A lone tryptophan sat on a helix at this binding site, in a surface crowded with glutamates, aspartates and lysines. It belonged to our target, a flavin-nucleotide-binding protein from Methanobacteriales, and facing it was an antibody Fv.

Here is the target, which may be a single domain of the protein: MLNEEMMEVIEKERAYLATATPDGVPNVVPIGFIKPLDNKKVIIADSYMVKSRANLEKNPKVSFVVQDAARYPYQFKGTVEIFKKGEHFDAVVEWVKDVNPLAPKPKAAVVITITEIYSVKVGDKGKKIA

And here is the starting antibody: VH: QVQLQHSGGGLEQPGGSLRISCAASGFTGSLYRTSWVRQAPGKGLQWVSTIFGEESTTHYADSVRGRFTVSRDTSKNMVYLQMNSLRVEDTALYYCVKTPFTRVFWGQGTLVTVSS VL: DIQMTQSPATLSVSPGETVTLSCRASQSVRYDLAWYRHKAGQAPMILVSGASKRSSGAPARFSGSGYGTEFTLTITSLQSEDFAVYYCLQPITFRLTFGQGTKVEVK

Predicted starting complex, target first:
Amino acid sequence: MLNEEMMEVIEKERAYLATATPDGVPNVVPIGFIKPLDNKKVIIADSYMVKSRANLEKNPKVSFVVQDAARYPYQFKGTVEIFKKGEHFDAVVEWVKDVNPLAPKPKAAVVITITEIYSVKVGDKGKKIA
Amino acid sequence: QVQLQHSGGGLEQPGGSLRISCAASGFTGSLYRTSWVRQAPGKGLQWVSTIFGEESTTHYADSVRGRFTVSRDTSKNMVYLQMNSLRVEDTALYYCVKTPFTRVFWGQGTLVTVSS
Amino acid sequence: DIQMTQSPATLSVSPGETVTLSCRASQSVRYDLAWYRHKAGQAPMILVSGASKRSSGAPARFSGSGYGTEFTLTITSLQSEDFAVYYCLQPITFRLTFGQGTKVEVK
């Protein structure tokens, strides 16, 4: 699903995560703690989500792009699983503490299984590429 | 405390095969990356391969692609490097390196010598 | 690939001095920068990870800083075991890349 370039871009860039209520009211937030777990999944540390977290509790569908989408013209779509304990949660707690020990402890780990990838490159007309 | 224990190094002829391994202890995450890195005599460090994720996603340097295979057994916290079609330039001290998120852990290395 | 460039190539200093080593990445690696010390015949010793987090077992005289593309390692009050080669590495990609090293040698 994710190729090498996509995984590197997700590692290096800030992502912008879109969520929605079940009836379609959108919310978009920047995400500073995102990494690929493998070629199918990414993990996010939920330190500051409020509206996005409320959306995810009722609608697991998400989309995100990365900060330099003009150079890396990928749109990712997926479904969310939320972990408030266990291996995924423990990993993001340690990750945030290692980066900034003064940051608030994450409330959860948000794992996105990527289901679709689109090109948003000019001229590609939003074609599905995975 | 994280410890990375290497094994399996030794002497082999060009064209031969060798398997080296790395055992982790004190580290219990499935979310880590494990890389093989080597240092040939008189040279800097060179990345060789990486394995990570539940699906065991693998990546290889061009110089070893098609000859080396990285694999793992997560139940034993073991990572392996199968080295086939060995060449003299594969002679190096091989390290496993674990990189969960921002942390970096090194093993002690194992020597692989390829000569006639 | 993300190129890592270290400077200086060599430092000639006396024990007890304070030194600062530099590492520059060709692209942003954000916080994902580590420093290690390597002495011949020994395993590399990780000193700093996450740009500024001193590793367990690393002496307090080592400190790191930086974000993005510019990073430093500072060693205060050099000890005899500190005369070695120091490397930076970025683990943000699966293709680990390394600086060419800075040799710290006795004057």

Every structure and every change in binding you will meet was predicted by a model, and none was measured. Residues are numbered sequentially along each chain, with no antibody scheme. I will call the antibody's residues heavy or light, and all others are the target's.

We began with heavy R103S, in CDR-H3, where the arginine lay against E94 and D98 on the tryptophan's helix and formed salt bridges with both. It seemed from the prediction that this variant bound less strongly than the starting design. Serine managed only a hydrogen bond to D98. Light K53 picked up a salt bridge to D98, but apparently that could not replace a long cation spanning both acids.

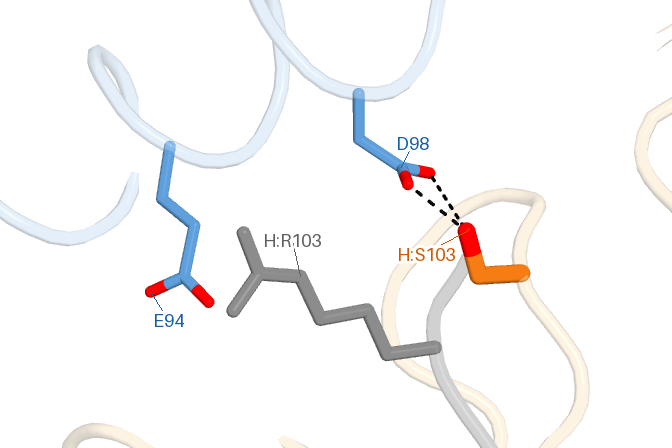
Heavy R103S is shown beside E94 and D98, with the old side chain in gray, the new one in orange and the target's residues in blue. These views use one predicted model apiece and draw its polar contacts as dashes; the text counts only contacts that most of the models share.

Heavy T57K changed a CDR-H2 threonine that just grazed M7, D38 and N39. According to the structural model, the mutation decreased binding. The lysine rested against N39, while heavy F52 lost L37 and light F94 lost E8. Fitting in the longer side chain may have disturbed packing elsewhere.

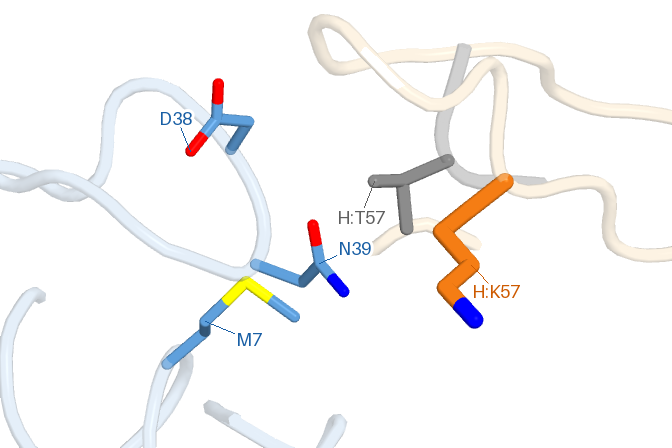
Heavy T57K is shown with target residues M7, D38 and N39.

Heavy L31V shortened a CDR-H1 leucine that nestled against L37, E87 and H88. Here, predicted binding was essentially unaffected. Valine kept E87 and H88 and exchanged L37 for A91, which looked like an even trade of hydrophobic contact. The leucine stayed.

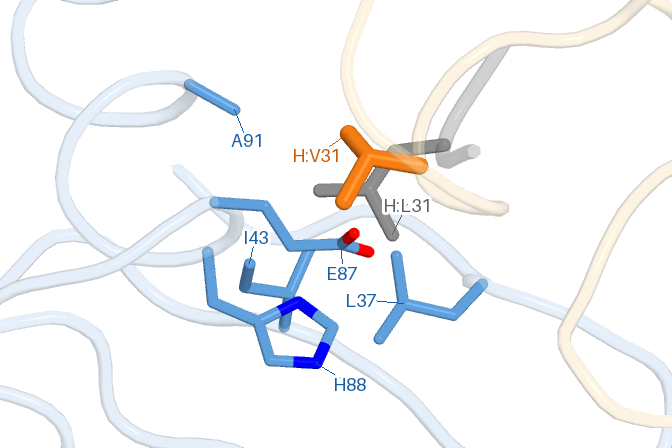
Heavy L31V appears among L37, I43, E87, H88 and A91.

Heavy E54L removed a CDR-H2 glutamate with mixed surroundings: a salt bridge to K41, and the like charge of D38 close by. Modelled binding worsened sharply. The model could not place the antibody reliably, so there were no new contacts to read. Perhaps the pairing with K41 outweighed any repulsion, or leucine was ill suited to so charged a patch.

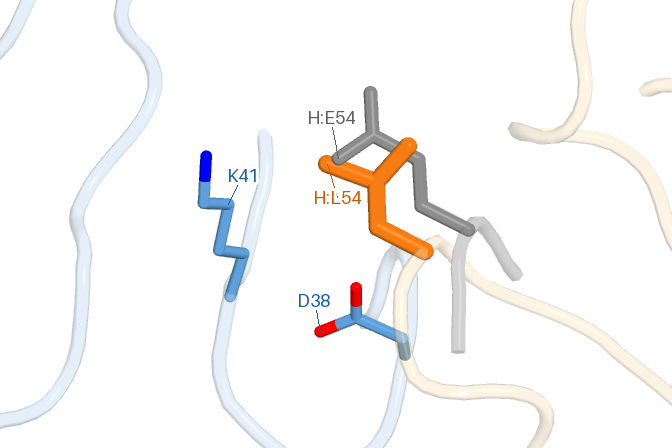
Heavy E54L is drawn with the target's D38 and K41.

Heavy G29N added a side chain in CDR-H1, where glycine had only brushed E87. In the prediction, this variant seemed to bind about as strongly as the current lead, still the starting design. Asparagine leaned on E87 and hydrogen-bonded to its backbone, and other hydrogen bonds appeared, including heavy Y32 to E94. They may have only repaid the cost of taking polar groups out of water, and the mutation was not kept.

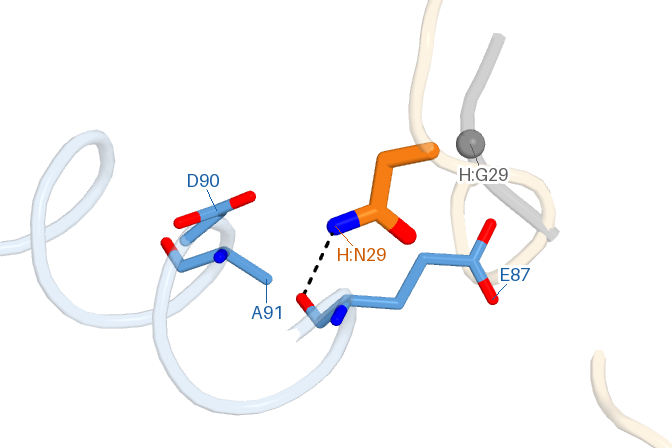
Heavy G29N is shown near E87, D90 and A91.

Heavy G29S put serine in place of that same glycine beside E87. According to the model, it increased binding, and this variant became the current lead. The serine itself hardly met E87 and A91, but heavy T28 now touched D90, and both heavy T28 and heavy Y32 hydrogen-bonded to E94. Heavy R103 gave up its bridge to E94, and light I92 slipped off E11. The benefit was probably indirect, with a small side chain settling the loop in a way asparagine had not.

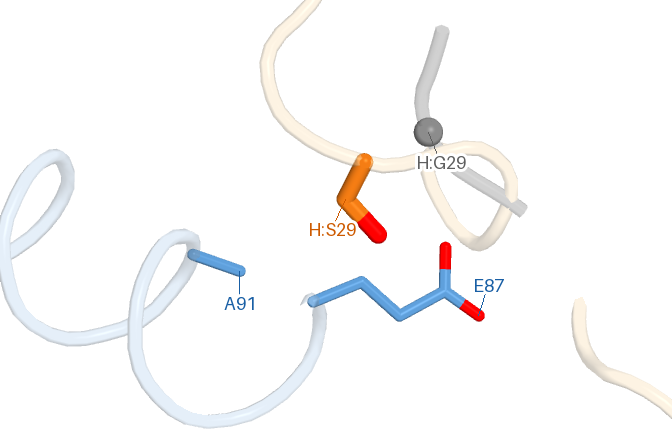
Heavy G29S is shown with E87 and A91.

Heavy R33M replaced a CDR-H1 arginine that formed a salt bridge with E11. With this mutation, predicted binding suffered badly. Methionine found no lasting partner, and the hydrogen bonds from heavy T57 to N39 and heavy H59 to E4 disappeared. Methionine offers much of arginine's length without its charge, which suggested that the pairing with E11 was what mattered.

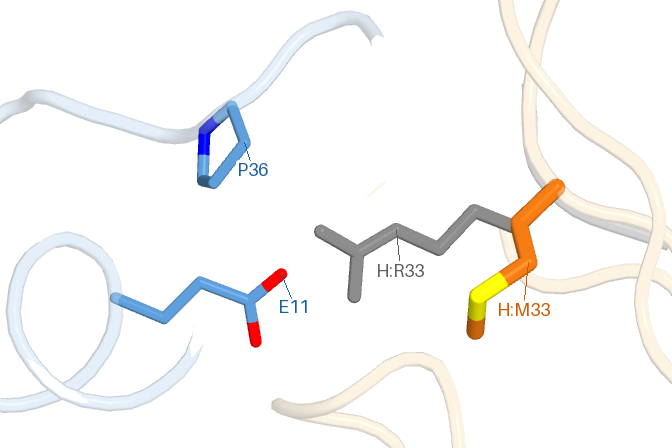
Heavy R33M is drawn alongside E11 and P36.

Light I92L, in CDR-L3, swapped an isoleucine resting on K12 for its isomer. Computed binding improved, and the mutation joined heavy G29S in the current lead. Leucine lay against both E11 and K12, and its backbone hydrogen-bonded to K35. Other contacts came and went, with heavy H59, for example, trading its hydrogen bond to E4 for contact with M7. Moving the branch point one carbon outward may have let the loop sit more snugly.

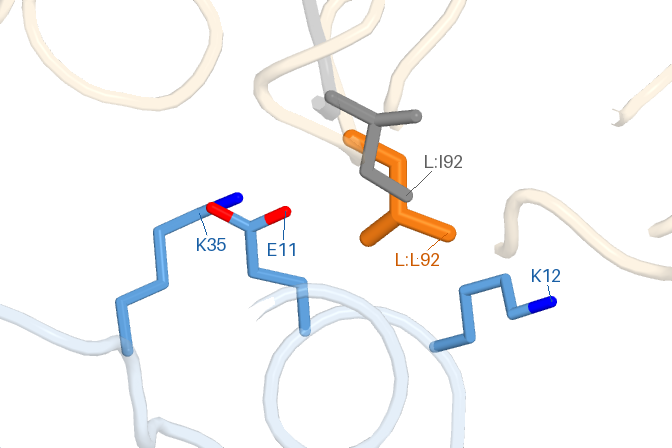
Light I92L appears with E11, K12 and K35.

Heavy F52V took away a CDR-H2 ring that covered M7, L37 and D38. This variant seemed, in the model, to bind far less strongly than the current lead. Valine only skimmed L37 and D38 and missed M7, while heavy L31 lost L37 and heavy T57 lost M7. It was probably too short to hold this hydrophobic cluster together.

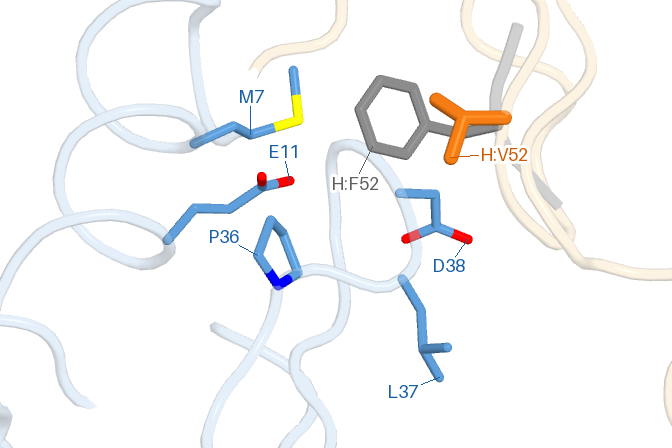
Heavy F52V is shown among M7, E11, P36, L37 and D38.

Heavy P100R changed a CDR-H3 proline that made only glancing contact with D98. According to the structural model, binding increased, and the arginine was carried into the current lead. It formed a salt bridge with E94, which lost its hydrogen bond from heavy T28, and heavy S29 took over from heavy S30 in hydrogen-bonding to E87. Another positive charge likely suited this acidic helix, although removing proline may also have freed the loop.

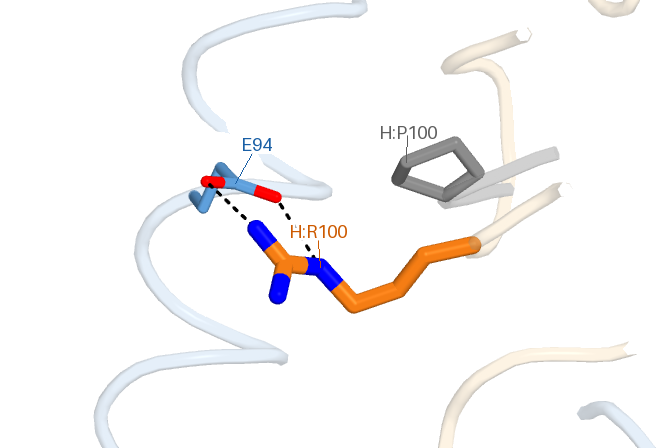
Heavy P100R is drawn with the target's E94.

Heavy F52L returned to the phenylalanine over M7, L37 and D38. As for predicted binding, it was about unchanged, and the phenylalanine stayed. Leucine let go of L37 but still reached M7 and D38, and heavy E55 and heavy T57 closed in on D38. Set beside valine, this suggested that the position needed hydrophobic reach more than an aromatic ring.

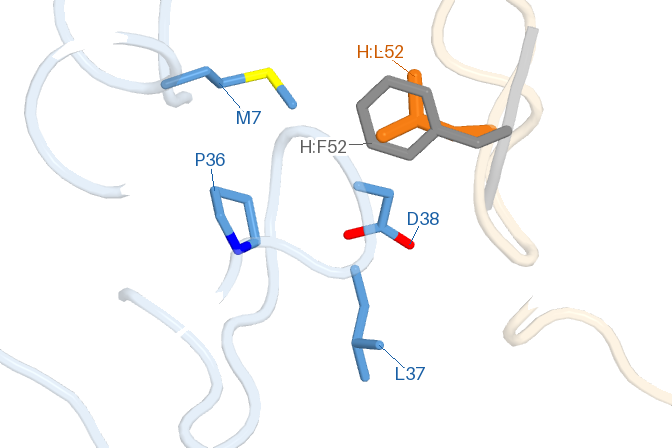
Heavy F52L is shown with M7, P36, L37 and D38.

Heavy H59F altered a CDR-H2 histidine that lay against E4 and hydrogen-bonded to it. Modelled binding held, and the current lead stood. Phenylalanine could not make the hydrogen bond, but it kept touching E4 and added M7, so the nonpolar gain plausibly offset the polar loss.

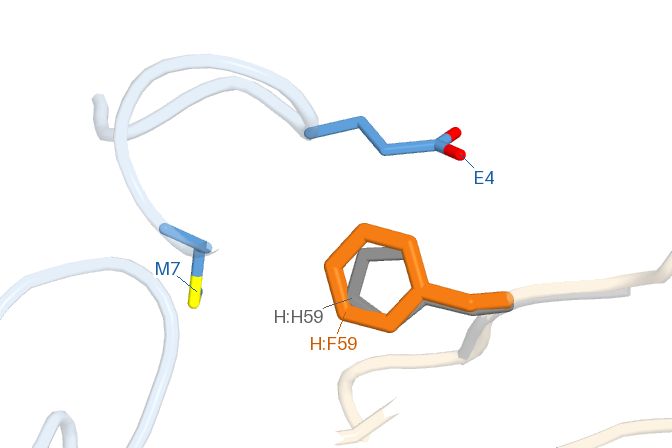
Heavy H59F appears next to E4 and M7.

Heavy L31K put a charge where leucine met L37, E87 and H88. The variant appeared, by prediction, to bind much less strongly than the current lead. The antibody shifted on the target, the lysine made no consistent contact, and heavy S29 lost its hydrogen bond to E87. You might have expected lysine to pair with that glutamate. Given that valine was tolerated, this spot more likely called for a nonpolar side chain.

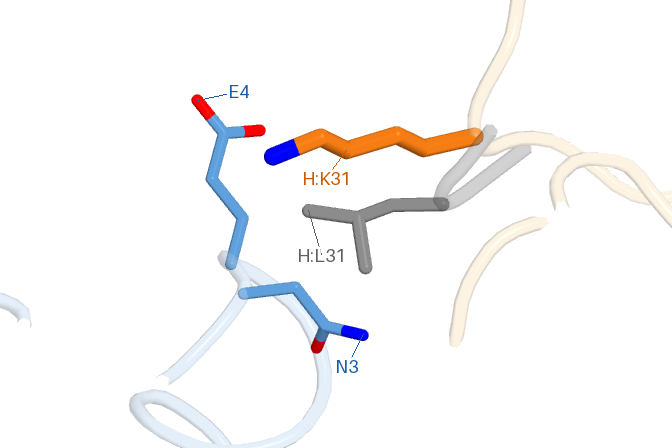
Heavy L31K is shown with target residues N3 and E4, with the old binder laid onto the new pose.

Light Y31F removed the hydroxyl from a CDR-L1 tyrosine that sat against V99. According to the model, this left binding about where it was, and tyrosine was retained. Phenylalanine met V99 too, so the ring presumably supplied that contact with little help from the hydroxyl.

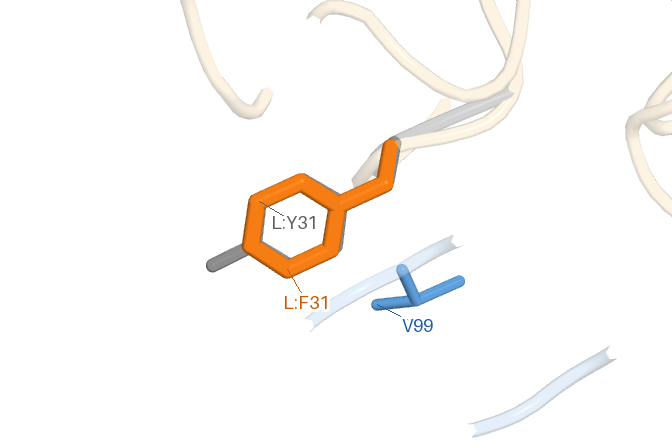
Light Y31F is drawn beside V99.

Light F94Y added a hydroxyl to a CDR-L3 ring that lay across E4, M7 and E8, with its backbone hydrogen-bonded to E11. In this case, computed binding was largely unaffected, and the current lead remained. Tyrosine kept M7, E8 and the backbone bond, and gained a hydrogen bond to E8. That may have been balanced by losses at E4, which parted from both the ring and light R95.

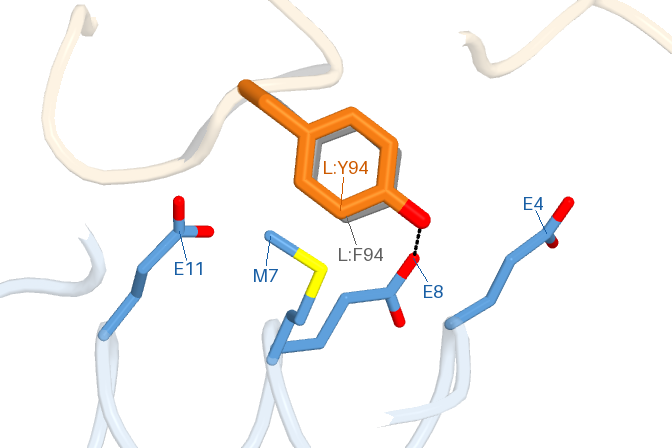
Light F94Y is shown against E4, M7, E8 and E11.

Light F94G removed that side chain from E4, M7 and E8 altogether. Predicted binding worsened greatly. Glycine was left with a faint touch on E11 and no backbone hydrogen bond, and new polar contacts from heavy E54 and light Q27 did not make up for it. The likely cost was an uncovered helix face, perhaps along with a floppier loop.

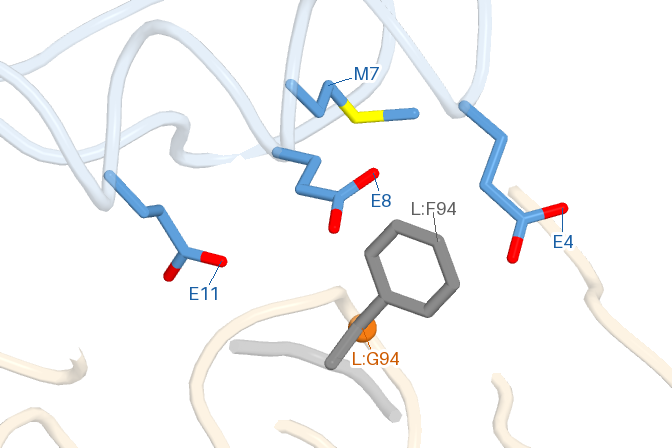
Light F94G is drawn with E4, M7, E8 and E11.

The best design overall therefore carried heavy G29S/P100R and light I92L. It was predicted to bind far better than the starting antibody, and the model was confident of its interface.

Here is its sequence: VH: QVQLQHSGGGLEQPGGSLRISCAASGFTSSLYRTSWVRQAPGKGLQWVSTIFGEESTTHYADSVRGRFTVSRDTSKNMVYLQMNSLRVEDTALYYCVKTRFTRVFWGQGTLVTVSS VL: DIQMTQSPATLSVSPGETVTLSCRASQSVRYDLAWYRHKAGQAPMILVSGASKRSSGAPARFSGSGYGTEFTLTITSLQSEDFAVYYCLQPLTFRLTFGQGTKVEVK

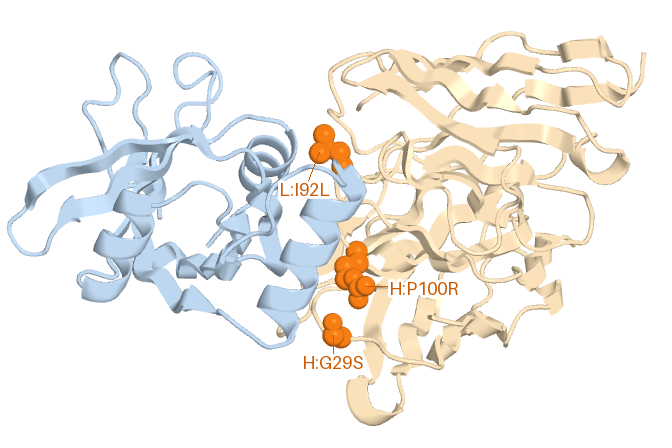
The whole final complex is shown with the target in pale blue, the antibody in pale orange and the side chains that differ from the start as orange spheres.

So what did this target want from a binder? The predictions favored positive charge opposite its acidic helices, with arginine at heavy 33 for E11, at heavy 100 for E94, and at heavy 103 for E94 and D98. Among these charges they favored well-filled hydrophobic contacts: leucine or valine at heavy 31, phenylalanine or leucine at heavy 52, and an aromatic ring at light 94 over M7 and E8. Our tryptophan, W95, met heavy F101 in both the starting and final designs, though no variant tested that contact. Subtle fit counted too, with serine preferred at heavy 29 and leucine at light 92, while heavy 59 and light 31 each accepted a different ring.

What the predictions discouraged was stripping the charge from heavy 33, 54 or 103, placing lysine at heavy 31 or 57, and cutting heavy 52 down to valine or light 94 down to glycine. Extra hydrogen bonds alone did not promise a gain. The favored designs kept the nonpolar patches covered and met the acids around them with arginine.